# Mutating a minibinder against Wallemia mellicola thioredoxin

The target is thioredoxin from Wallemia mellicola: MTEIVHVKDLEQFKTLVGSSKPTIVKAEAEWCGPCKMIAPIVKKLADATPQVQFISFDVDEASDIAEALSIRSMPTFFLYKSGEKIDQFSGATPPQVQAFVKKAAELVQ

The starting binder has 70 residues: QNYEEIVREFYSEEFLYERYLEVTEKEGVKEENIEEYIVNQNAEKDKEFAREFVKVMLEVKEKLEKELLQ

This is the structural model for those sequences.
């Protein structure tokens, strides 16, 4: 079981994405219907992919993170490793999220 | 790609029914407008999946409500 860590501040965000473990970041909001729709997919993929770290943040709760990442639409997913952004996409379909998680898993040394 | 199969694989009937209730009761959307409402929340590239999600959600809602009446 892989826990999706809910991040509330920028310093915690920086610490977590600094991990050598590939990290998937989900930017979301309470008002975002597509965020709610894709959430079970993300949870299921996280549970199946313990070698990848999963974190999330709410753009209204953590506006400093949202500003730092230039969030323009939701949901948006980011892939980090060792503090560097490797990729991102905005979208809410299972195949897109599945492909993004597979890419993250391929970065595991 | 068969989005209907994906929806049935990844979403429990409980989740689908709870989403239906949230949209109709909490967000105040009439049932005849649900598809348009949910689909239009999504980017164009995602709308086909959203349509299949709604189709299955409404099927589950009808199934569960019919079971309660029997």
């Amino acid at each position: 079981m892989t826990e999706i860590v809910h991040v509330k501040d920028l310093e915690q965000f920086k610490t977590l994405v600094g991990s050598s473990k590939p990290t998937i970041v989900k930017a979301e909001a309470e008002w975002c219907g597509p965020c709610k729709m894709i959430a079970p997919i993300v949870k299921k993929l996280a549970d199946a992919t313990p070698q990848v770290q999963f974190i999330s943040f709410d753009v209204d709760e953590a506006s400093d993170i949202a500003e730092a990442l230039s969030i323009r639409s939701m949901p948006t997913f980011f892939l980090y490793k060792s503090g560097e952004k490797i990729d991102q996409f905005s979208g809410a379909t299972p195949p897109q999220v599945q492909a993004f998680v597979k890419k993250a898993a391929e970065l595991v040394q | 790609q068969n989005y209907e199969e994906i929806v049935r694989e990844f979403y429990s009937e409980e989740f689908l029914y709870e989403r239906y209730l949230e949209v109709t009761e909490k967000e105040g959307v009439k049932e005849e407008n649900i598809e348009e409402y949910i689909v239009n929340q999504n980017a164009e590239k995602d709308k086909e999946f959203a349509r299949e999600f709604v189709k299955v959600m409404l099927e589950v809602k009808e199934k569960l409500e019919k079971e309660l009446l029997q």

The site on the target includes a helical stretch from Gly33 to Lys44, the strand residue Ser90, a loop from Gly91 to Thr93, and a helix bearing Pro94 to Gln98. Every structure and effect described here is computed rather than measured.

Each variant is compared with the parent sequence, meaning the best design so far. Mutations are always in the binder.

## D46E

In the binder's fourth helix, Asp46 hydrogen-bonds to the backbone of target Ala92 and rests against Thr93. Would D46E be predicted to bind more weakly than the parent sequence, or more strongly?

Much more weakly, most likely. The variant has no reliable pose, so its contacts cannot be read. Glutamate keeps the charge, but may be too long for this spot.

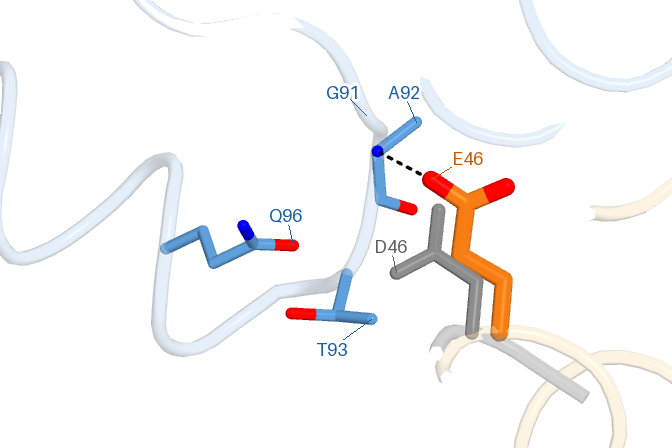
D46E beside target Gly91, Ala92, Thr93 and Gln96, with the old side chain gray, the new one orange and target residues blue. Dashes in these pictures mark polar contacts in a single prediction; the description keeps to bonds found in a majority of the models.

## F53H

Further along that helix, Phe53 lies against target Met37. Hypothetically, would F53H make binding worse or better?

Worse, by prediction. Histidine still touches Met37, so the contacts do not explain the decline.

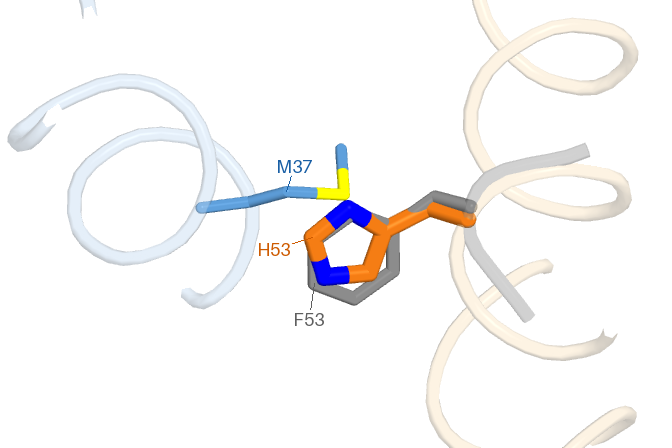
F53H near target Met37.

## N42F

Asn42, in the loop before the binder's fourth helix, touches target Pro34. If N42F were adopted, would it be worth keeping?

Yes, predicted binding improves, and this variant becomes the parent sequence. Phe42 reaches target Pro34, Met37 and Ala92, while binder Ile38 gains a contact with Met37 and binder Phe49 loses one. The ring probably covers this nonpolar patch better than a small amide can.

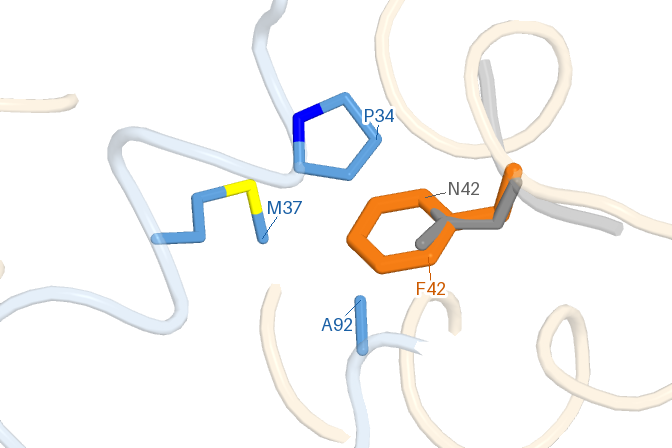
N42F with target Pro34, Met37 and Ala92.

## D46F

Binder Asp46 still bonds to the target's Ala92 backbone and touches Thr93. Do you expect D46F to bind less avidly or more?

Far less avidly, in the prediction. The ring meets target Gly91, Thr93 and Gln96 but cannot supply the hydrogen bond. Binder Phe42 also loses target Ala92, and binder Lys45 its bond to target Ser90, suggesting that bulk here dislodges the neighbors.

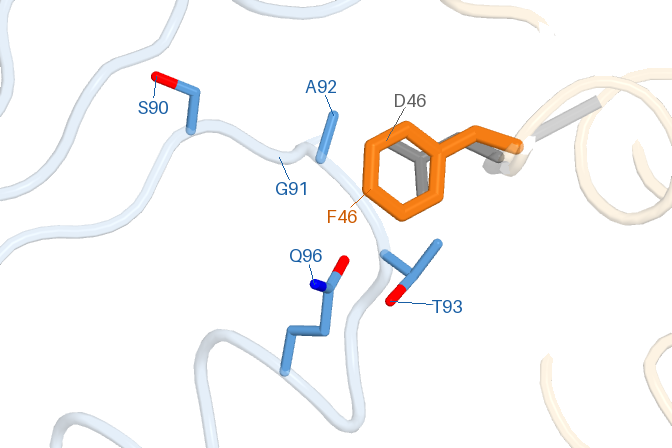
D46F alongside target Ser90 through Thr93 and Gln96.

## F15D

Phe15, in the binder's second helix, sits against target Pro40. Does F15D represent an improvement in predicted binding?

Yes, and it joins N42F in the parent sequence. Asp15 keeps the Pro40 contact and adds a salt bridge to target Lys44, the likely source of the gain. Nearby, binder Phe10 and Tyr11 pick up target Pro95 and Pro94 respectively, while binder Glu22 loses its salt bridge to target Lys36.

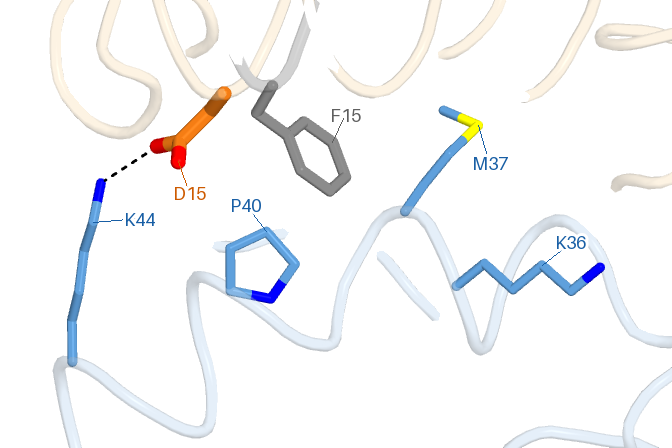
F15D with target Lys36, Met37, Pro40 and Lys44.

## R19F

Also in the second helix, Arg19 touches target Lys36 and Met37, placing two positive charges close together. Would R19F be expected to weaken binding or strengthen it?

Weaken it, most likely. Phe19 touches both residues without the repulsion, and binder Glu22 regains its bridge to Lys36, so the contacts offer no clear reason. Removing an apparent charge conflict need not help.

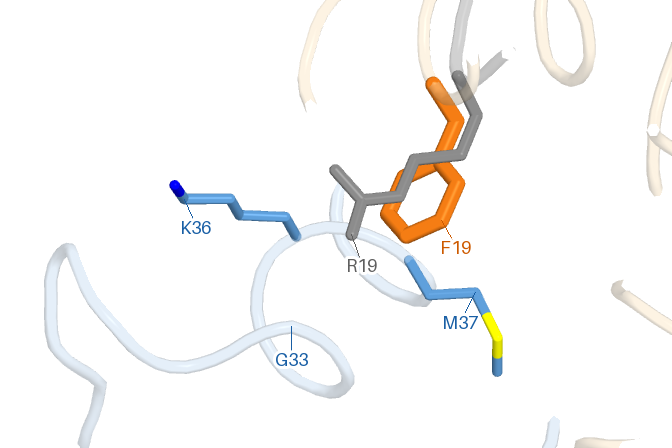
R19F near target Gly33, Lys36 and Met37.

## Q41I

Gln41, in the binder's third helix, rests on target Pro34. In principle, would Q41I make this a worse binder or a better one?

Far worse, the prediction says, even though isoleucine keeps Pro34 and adds target Gly33. The position may need a polar tip, which isoleucine lacks.

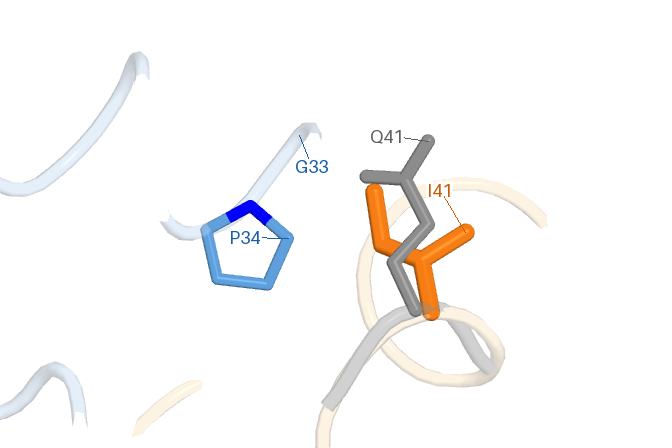
Q41I beside target Gly33 and Pro34.

## Y11N

From the binder's first loop, Tyr11 hydrogen-bonds to the backbone of target Met37 and nestles against Met37, Pro40, Ile41 and Pro94. Would Y11N be worth adopting?

No, predicted binding falls sharply. Asparagine only grazes Met37 and Pro40. Binder Phe10 also loses target Pro94 and Pro95, and the salt bridge from binder Asp15 disappears. Tyrosine seems to anchor this region, with its ring filling nonpolar space and its hydroxyl presumably reaching the backbone.

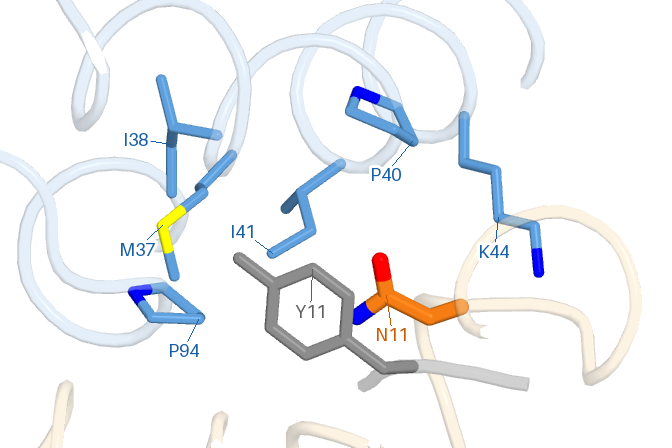
Y11N among target Met37, Ile38, Pro40, Ile41, Lys44 and Pro94.

## F49Y

Phe49, in the binder's fourth helix, covers target Thr93 and Pro94. Can you tell whether F49Y should bind less avidly or more?

About equally avidly, as modelled, so the parent sequence stays. Tyrosine makes the same contacts, and its hydroxyl appears to add nothing.

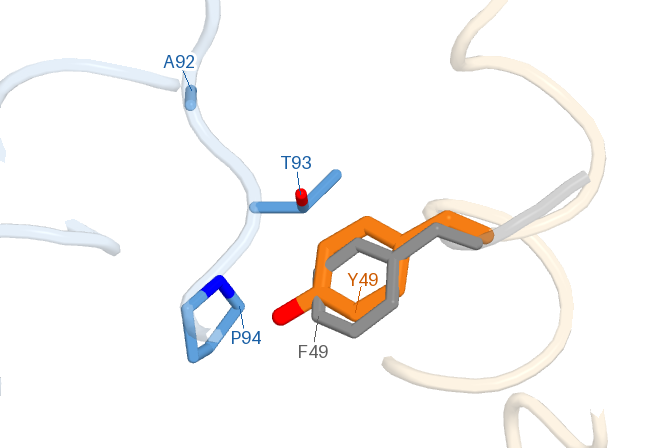
F49Y with target Ala92, Thr93 and Pro94.

## Q41L

Binder Gln41, next to target Pro34, now changes to leucine. Is Q41L a predicted improvement?

No, it is a large regression. Leu41 still touches Pro34, though binder Arg19 no longer rests on target Lys36. Two differently shaped hydrophobic residues have now fared badly here, hinting that polarity matters.

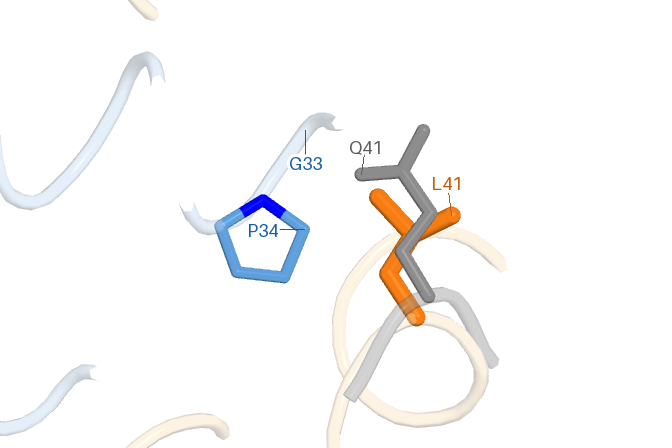
Q41L beside target Gly33 and Pro34.

## F49S

Serine replaces the binder's Phe49 ring over target Thr93 and Pro94. Would the modelled binding be weaker or stronger?

Much weaker, most likely. Ser49 scarcely reaches Thr93 and loses Pro94. Since tyrosine is tolerated, the position probably needs a broad side chain to cover this surface.

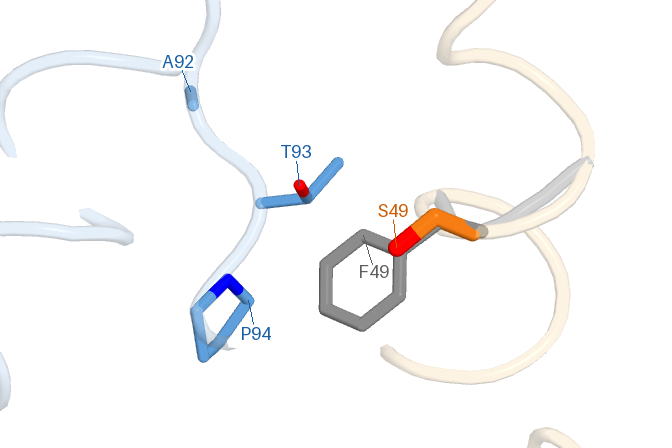
F49S with target Ala92, Thr93 and Pro94.

## Q41E

Binder Gln41, on target Pro34, becomes its acidic counterpart. Hypothetically, would Q41E make binding worse or better?

Neither, by prediction, and the mutation is not kept. Glutamate preserves the Pro34 contact along with glutamine's shape and polarity, which fits a preference for a long polar side chain.

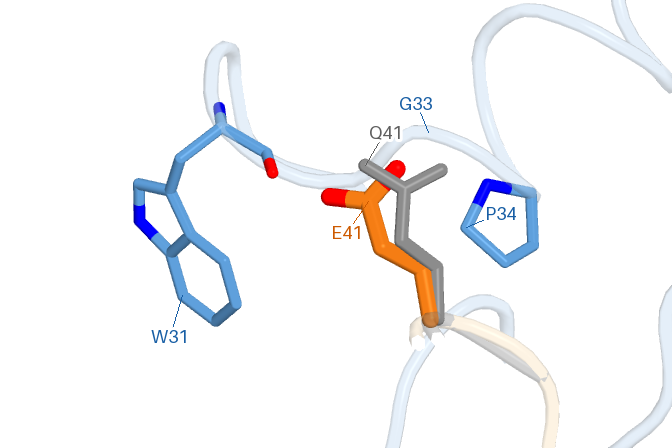
Q41E near target Trp31, Gly33 and Pro34.

## K45R

Lys45, in the binder's fourth helix, hydrogen-bonds to the backbone of target Ser90. If K45R were adopted, would it be worth keeping?

Not especially, as predicted binding barely changes. Arginine makes the same bond, so either long, basic donor seems to serve.

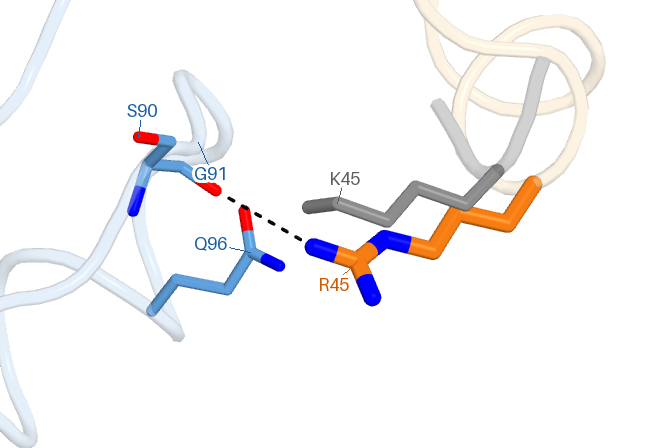
K45R with target Ser90, Gly91 and Gln96.

## D46M

In the current parent sequence, Asp46 touches target Thr93 but no longer shows the Ala92 hydrogen bond. Would you expect D46M to bind less avidly or more?

Far less avidly, according to the prediction. Methionine keeps Thr93, but binder Lys45 again loses its bond to target Ser90. Every replacement tried here is larger than aspartate, so crowding is a plausible shared cause.

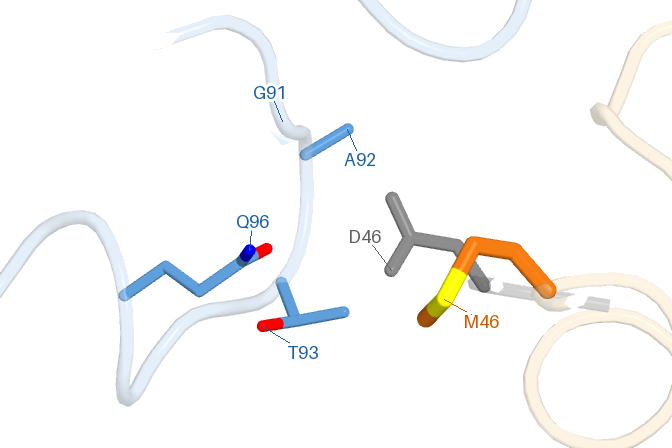
D46M beside target Gly91, Ala92, Thr93 and Gln96.

## F10W

Phe10, in the binder's first helix, contacts target Ile41, Pro94, Pro95 and Gln98, and its backbone hydrogen-bonds to Lys44. Does F10W improve predicted binding?

No, it is about level, and Phe10 stays. Tryptophan trades target Pro95 for Leu45 and keeps the rest, while binder Asp46 gains a hydrogen bond to target Gln96. There seems to be room for the larger ring, but no net benefit.

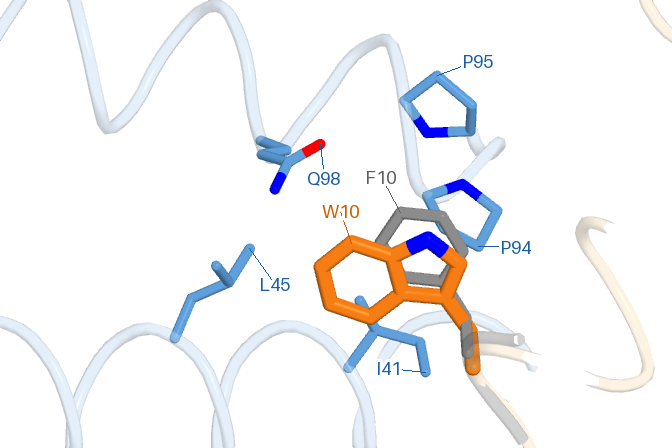
F10W among target Ile41, Leu45, Pro94, Pro95 and Gln98.

## F53D

Aspartate replaces binder Phe53, which lies against target Met37. Should this variant bind more weakly than the parent sequence, or more strongly?

Probably neither, as the predictions are roughly equal, and it is not kept. Asp53 hardly touches Met37, but binder Glu22 bridges to target Lys36, binder Arg19 leaves that lysine, and binder Gln41 bonds to the target's Gly33 backbone. These shifts may compensate. Histidine was tried in an earlier parent sequence, and why it fared worse remains unclear.

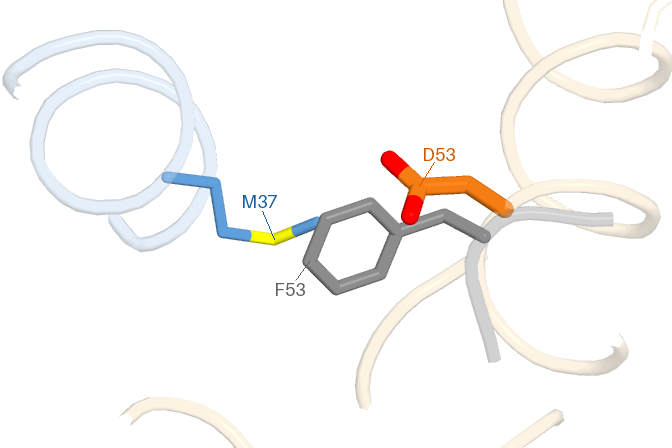
F53D near target Met37.

## E27N

Glu27, in the binder's second helix, forms a salt bridge with target Lys36. In theory, would E27N make binding worse or better?

Worse, as computed. The shorter, neutral asparagine has no stable contact with the target. Binder Glu22 pairs with Lys36 instead, but apparently cannot make up the loss.

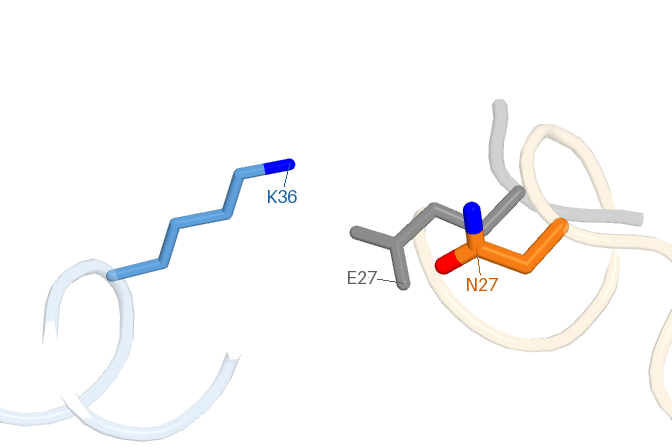
E27N near target Lys36.

## The resulting design

The best design carries N42F and F15D: QNYEEIVREFYSEEDLYERYLEVTEKEGVKEENIEEYIVNQFAEKDKEFAREFVKVMLEVKEKLEKELLQ

Its interface is modelled with confidence, and its predicted binding is far better than that of the starting binder.

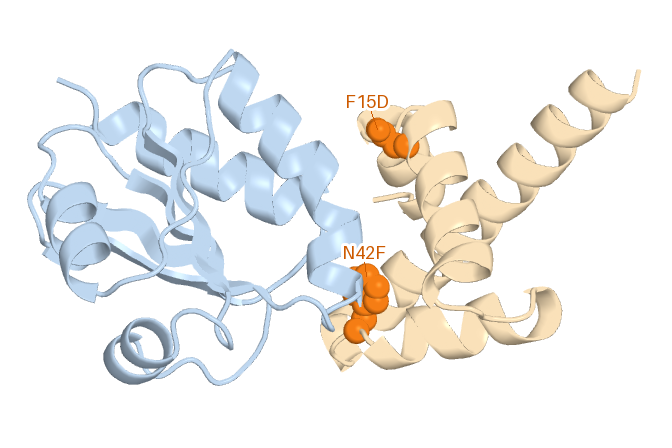
The final complex, with the target pale blue, the binder pale orange and the side chains that differ from the start as orange spheres.

## What this target wants

The predictions favor aromatic side chains over the target's nonpolar surface. Binder Tyr11 covers target Met37, Pro40, Ile41 and Pro94 while bonding to the backbone, and binder Phe42 spans target Pro34, Met37 and Ala92. Binder position 49 takes phenylalanine or tyrosine, and position 10 phenylalanine or tryptophan. The evidence for a ring at position 53 is mixed.

Around that surface, they favor acids facing the target's lysines, with binder Asp15 at Lys44 and binder Glu27 at Lys36. The binder also does best with short aspartate at 46, lysine or arginine at 45, and glutamine or glutamate at 41.

They argue against small polar residues at binder positions 11 and 49, larger residues at 46, aliphatic residues at 41, removing the charge at 27, and replacing Arg19 with phenylalanine.